# Nanobody substitutions against a DUF2004 domain-containing protein

A leucine on a helix, a greasy spot amid acidic side chains, marks this site on a DUF2004 domain-containing protein from Rhodobacterales. All structures and outcomes here are computed predictions, with nothing measured at the bench.

Target sequence, possibly one domain of the protein: MSNDEYETTAREAIKSLIGKPEGEDNVTLFLEHHLAELEPEYFSSTYGSTTPEATQIVDSLVFVHSWSSEDDGTVDVFDFSLPGSVTDYLLSVRFSGDEVKEISMES

Starting nanobody: QLQLVESGGGLVQAGGSMRLSCAASGFTDIFSIGWHRQAPGKQRELVAKIIGKYIFYDDSVKGRFTISRDNTKNTVYLQMNSLKVEDTAVYYCAAVVESARGFERYWGQGTQVTVSS

The two are predicted to dock like this:
Amino acid sequence: MSNDEYETTAREAIKSLIGKPEGEDNVTLFLEHHLAELEPEYFSSTYGSTTPEATQIVDSLVFVHSWSSEDDGTVDVFDFSLPGSVTDYLLSVRFSGDEVKEISMES
Amino acid sequence: QLQLVESGGGLVQAGGSMRLSCAASGFTDIFSIGWHRQAPGKQRELVAKIIGKYIFYDDSVKGRFTISRDNTKNTVYLQMNSLKVEDTAVYYCAAVVESARGFERYWGQGTQVTVSS
């Protein structure tokens, strides 16, 4: 799978966890933390609302970097964050082969 | 020694009220704190939580339940009004903390709430 295909798959996996129990400690935690802690002006300038929908925020995530979680040199982790460099927190998507195996909130 | 201790559960008539308490000891940096419940044969579900300045309620309890926090006592409360038989469950206090190892969730022991008709 190409890097573009990995990024697309990762974004779809993140979006699929909105409103799900499986997202409570990753995607939802990330969204709720930033809604609670960032200035309302960030959201209004970025999304046109101080209370944007979860899907708007997730659709806006920017790719930060990728890396290897194992010592074998295989790139299997893809990190995303909010646009505008406003946070050090990441949503990390780890693959096994072509399948998403884990989504976590990282710093 | 991080510990969450629930209290205040018991038996109550439908339409009644009850207040649950959760004492959080040893926590220095709580990222979010709140309440979940699990009825027999059901999955555990989020009831209410506090994260930063925001409070969330599940739709099934909005307008009836109120979560609050007393930082001077390091205690979180769940005021439950207009109780229904369907609110019968074990209620768990839960806290998420950020550490150098990432985000970890801690659970209390649970307290039984039984609503009789």

That leucine is the target's Leu29. Its helical surroundings include Glu24, Glu32, His33 and Ala36, while a strand supplies Met105 and Glu106, and loops supply Asp25, Tyr89 and Ser107. Each mutant is made from the running best, initially the starting nanobody, and compared with it.

## 1. E98Y

E98Y, in CDR3, is expected to hurt. The binder's Glu98 lies against the target's Tyr89 and hydrogen-bonds to it, whereas the mutant has no reliable docked position. A second ring apparently cannot replace that polar pairing, so Glu98 stays.

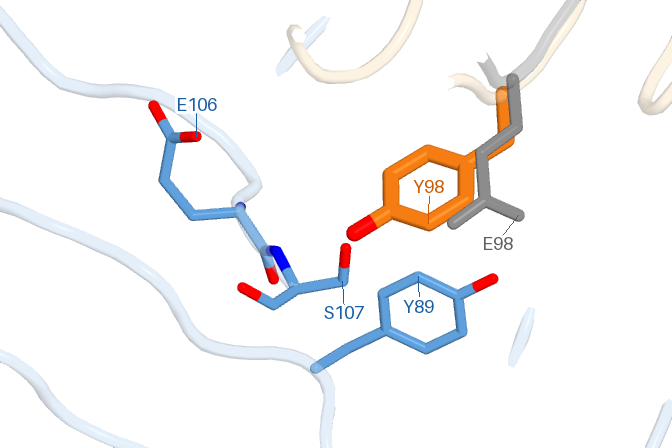
E98Y laid onto the earlier design's pose, with the old side chain gray, the new one orange, and target Tyr89, Glu106 and Ser107 blue. In every panel, a dashed line is a polar contact in that particular model; a bond that most other predictions lack is treated as absent in the text.

## 2. F31L

In CDR1, F31L is expected to hurt and is dropped. The binder's Phe31 rests on the target's Leu29 and His33; with leucine, the nanobody's placement is uncertain. Leucine is still hydrophobic, but probably covers this patch less well than a flat ring.

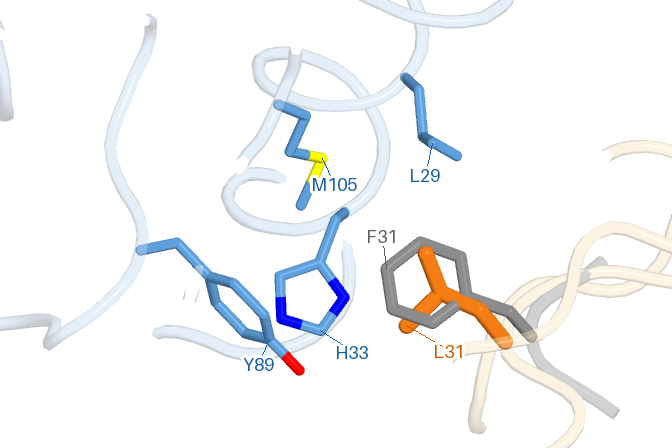
F31L beside target Leu29, His33, Tyr89 and Met105.

## 3. K49Q

The CDR2 substitution K49Q is expected to hurt. The binder's Lys49 forms a salt bridge with the target's Glu32, and the mutant gives no dependable complex. Glutamine is polar but neutral, so the missing charge is a likely cause. Lysine stays.

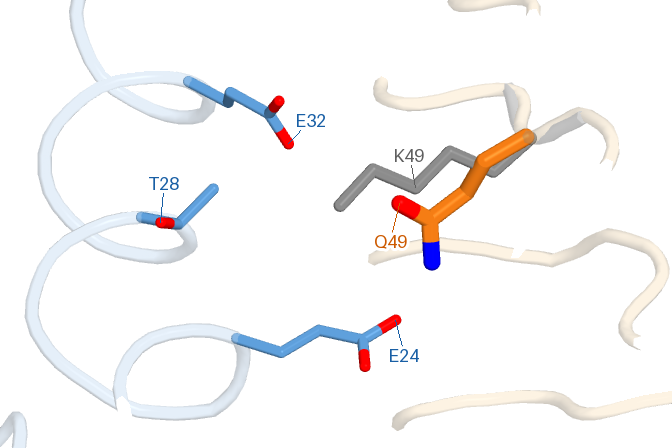
K49Q laid onto the earlier design's pose, near target Glu24, Thr28 and Glu32.

## 4. Y54I

Y54I, also in CDR2, is expected to hurt and is set aside. The binder's Tyr54 leans on the target's Ala36, but where isoleucine would sit is unclear. A shorter, branched side chain may not reach the helix as well.

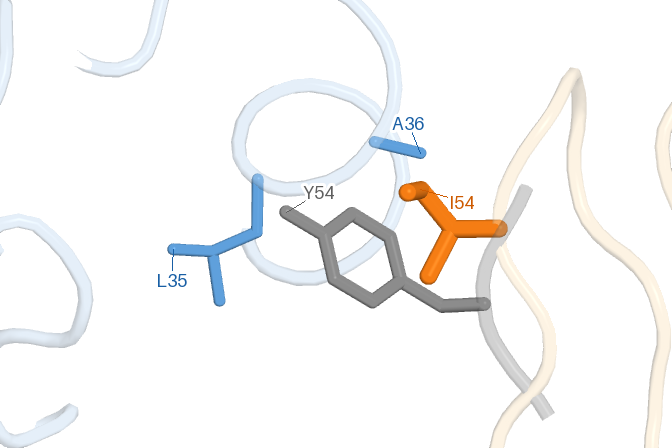
Y54I beside target Leu35 and Ala36.

## 5. Y54F

Removing only the hydroxyl, with Y54F, is expected to hurt. The ring that meets the target's Ala36 survives, yet no trustworthy pose emerges. Tyr54 shows no hydrogen bond to the target, so the contacts don't explain this result. Tyrosine stays.

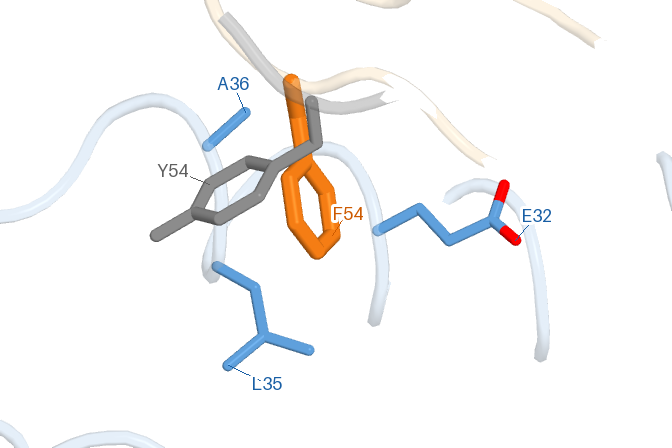
Y54F with target Glu32, Leu35 and Ala36.

## 6. Y54W

Enlarging the ring with Y54W is expected to hurt. The contact with the target's Ala36 gives way to an unsettled complex. Taken with isoleucine and phenylalanine, this suggests a preference for tyrosine's particular shape and polar tip, and Tyr54 is retained.

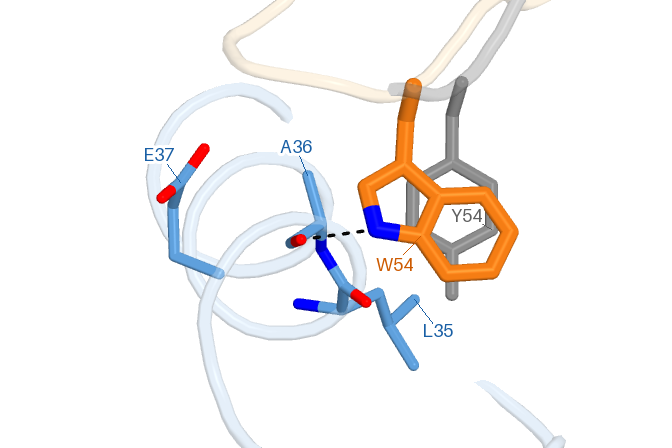
Y54W near target Leu35, Ala36 and Glu37.

## 7. K53S

K53S, in CDR2, is expected to help. The binder's Lys53 only grazes the target's Ala36, whereas Ser53 hydrogen-bonds to that residue's backbone. Alanine's side chain offers no polar partner, and a short hydroxyl seems better placed than a long, flexible lysine to use its main chain. This mutant becomes the running best.

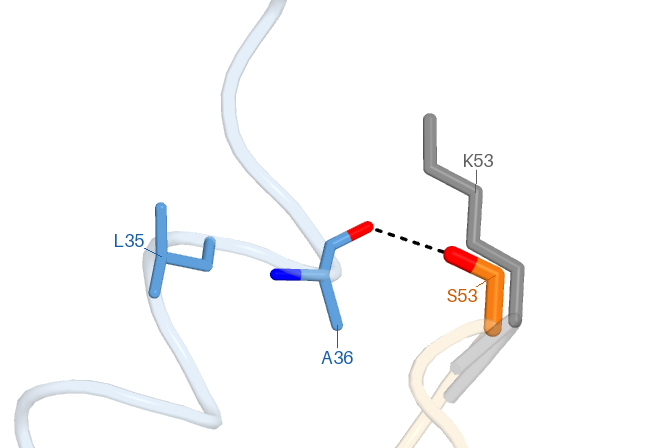
K53S beside target Leu35 and Ala36.

## 8. F31H

F31H is expected to hurt badly and is dropped. In the running best, Phe31 covers the target's Leu29, His33 and now Met105; the histidine mutant cannot be placed with confidence. Since leucine also loses here, the position probably needs a side chain that is both aromatic and nonpolar.

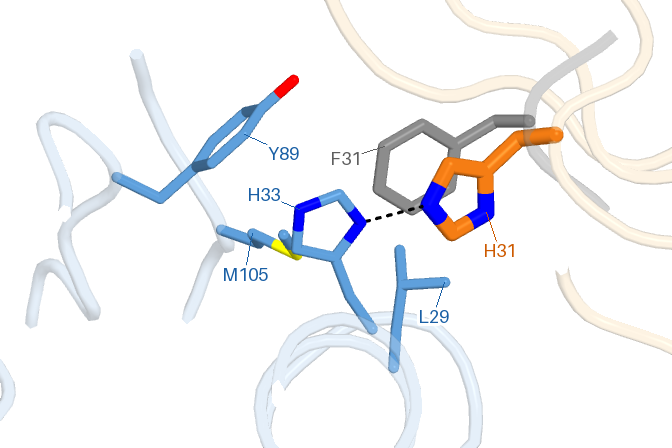
F31H among target Leu29, His33, Tyr89 and Met105.

## 9. T28S

T28S, in the binder's CDR1, is expected to make essentially no difference. Neither threonine nor serine holds a lasting contact with the target, so the lost methyl group presumably matters little. The running best keeps threonine.

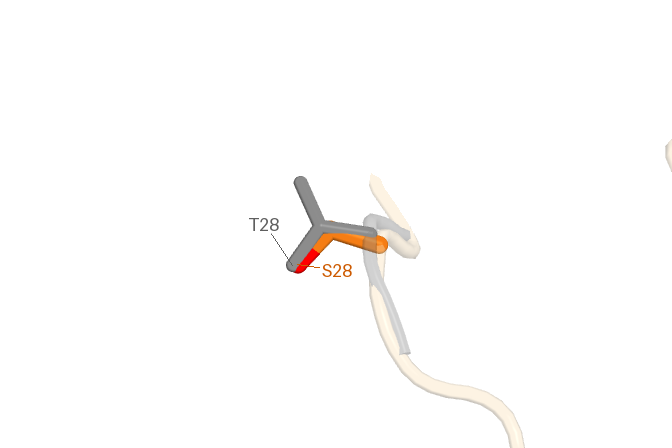
T28S on the binder, with no target residue close enough to draw.

## 10. E98T

Back in CDR3, E98T is expected to hurt a great deal. Glu98 now hydrogen-bonds to the target's Ser107 as well as Tyr89, still lying against the ring, while threonine leaves the docking in doubt. Neither it nor tyrosine offers a carboxylate at glutamate's reach, which may explain both losses. Glu98 stays.

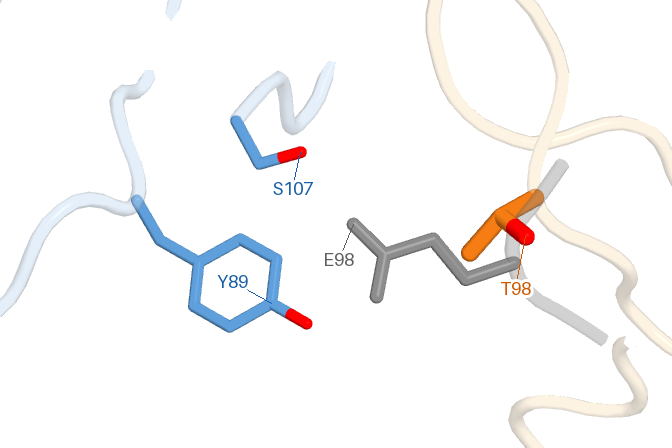
E98T with target Tyr89 and Ser107.

## 11. F103R

The CDR3 substitution F103R is expected to hurt severely and is discarded. The binder's Phe103 nestles against the target's Leu29, Tyr89 and Met105; with arginine, no convincing arrangement appears. Burying a charge in this hydrophobic patch is probably costly.

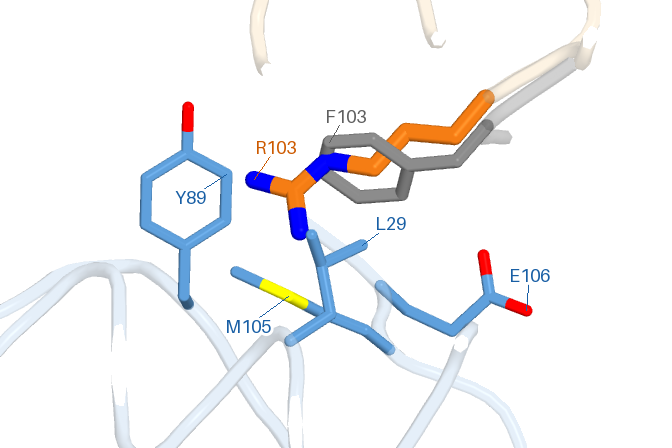
F103R laid onto the earlier design's pose, by target Leu29, Tyr89, Met105 and Glu106.

## 12. A100G

A100G, in CDR3, is expected to help greatly. The binder's Ala100 has no persistent target contact, and Gly100 merely brushes the target's Ser107. Next door, however, the binder's Arg101 gains a backbone-to-backbone hydrogen bond with Ser107. Glycine allows backbone angles that alanine disfavors, which may let the loop settle against the target. A100G joins K53S in the running best.

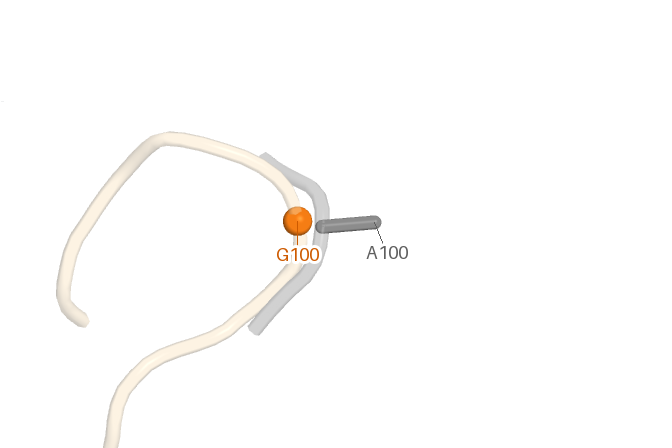
A100G on the binder, with no target residue near enough to be shown.

## 13. S32A

In the binder's CDR1, S32A is expected to help. Serine and alanine both just skim the target's Leu29, so the contacts offer no clear reason. Shedding a hydroxyl may suit the nonpolar surroundings or the loop's own shape. The substitution is carried forward into the running best.

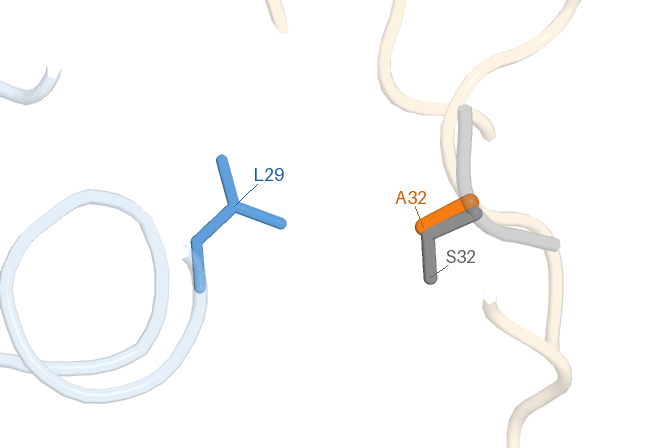
S32A next to target Leu29.

## 14. F103W

F103W is expected to hurt substantially. Tryptophan keeps phenylalanine's contacts with the target's Leu29, Tyr89 and Met105 and adds Glu106. Elsewhere, though, packing is lost between binder Glu98 and target Tyr89, and between binder Arg105 and target Asp25. The bulkier ring seems to win its extra contact by displacing its neighbors. Phe103 stays.

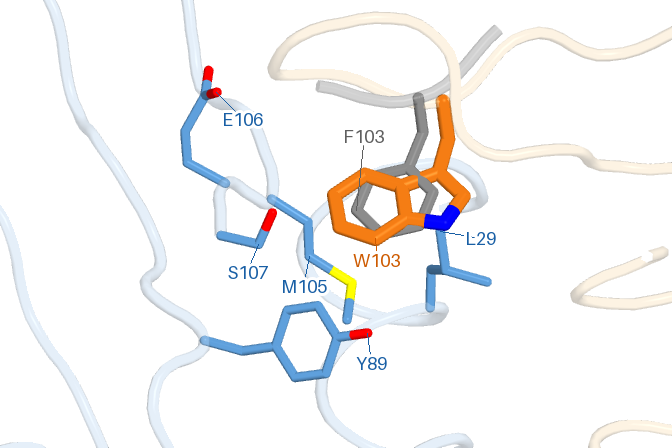
F103W among target Leu29, Tyr89, Met105, Glu106 and Ser107.

## 15. I51Q

In CDR2, I51Q is expected to hurt badly. The binder's Ile51 sits against the target's Glu32 and His33. Glutamine instead hydrogen-bonds to the backbone of target Leu29, and binder Arg105 loses its packing against target Asp25. The new bond apparently cannot repay the lost fit, so isoleucine is kept.

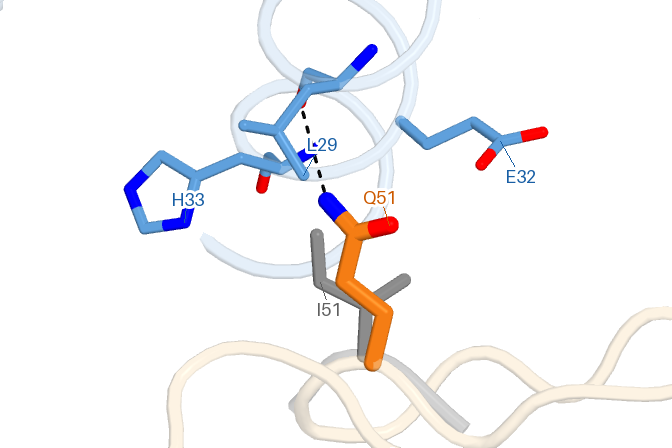
I51Q beside target Leu29, Glu32 and His33.

## 16. K49I

K49I is expected to hurt a lot and is rejected. Isoleucine cannot make lysine's salt bridge to the target's Glu32, and the mutant's position on the target is unresolved. With polar and hydrophobic neutral replacements both losing, the positive charge looks important.

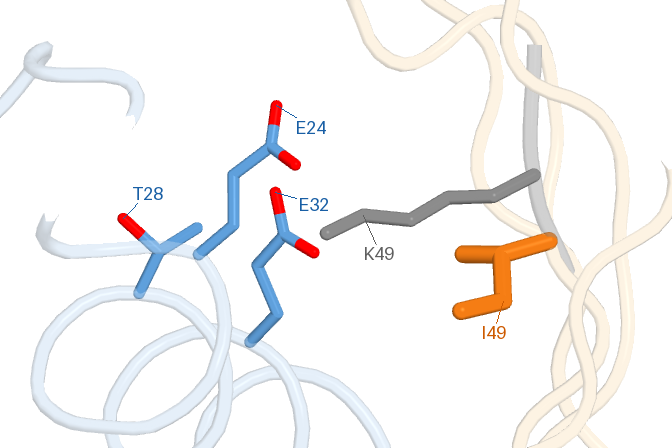
K49I near target Glu24, Thr28 and Glu32.

## The overall best and what the target wants

The overall best is mutant 13, carrying S32A, K53S and A100G. It is predicted to bind far better than the start, with a confidently modelled interface.

Final nanobody: QLQLVESGGGLVQAGGSMRLSCAASGFTDIFAIGWHRQAPGKQRELVAKIIGSYIFYDDSVKGRFTISRDNTKNTVYLQMNSLKVEDTAVYYCAAVVESGRGFERYWGQGTQVTVSS

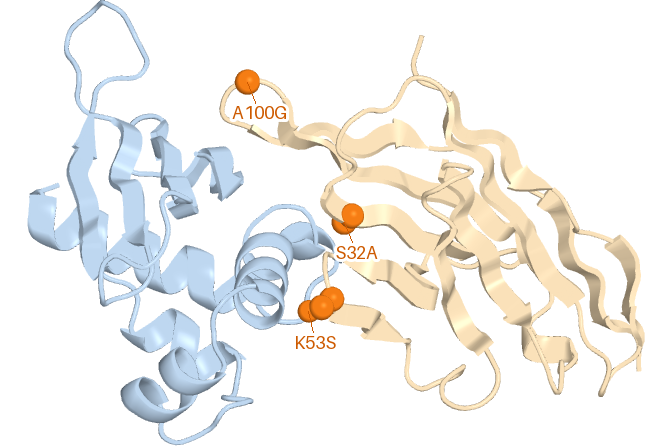
The whole final complex, with the target pale blue, the binder pale orange, and side chains that differ from the start as orange spheres.

The predictions favor a hydrophobic center over the target's Leu29. The binder's Phe31 and Phe103 both cover it and Met105, extending to His33 and Tyr89 respectively, while its Ile51 lies along the target's Glu32 and His33. Tyrosine is preferred at binder position 54, which in the final complex rests on target Glu32.

Around that center, they favor complementary polar groups. The binder's Lys49 pairs with target Glu32, its Arg101 with Glu106, and its Arg105 with Glu24 and Asp25. Its framework His36 also hydrogen-bonds to Glu24, though of these residues only Lys49 is tested by substitution. Binder position 98 does best as glutamate, reaching the target's Tyr89 and Ser107.

Small residues are favored at the binder's lighter points of contact: alanine at 32, serine at 53 and glycine at 100. The predictions argue against neutralizing Lys49, replacing Glu98 or Tyr54, making the hydrophobic center polar, or resizing its phenylalanines, even when the substitution adds a contact of its own.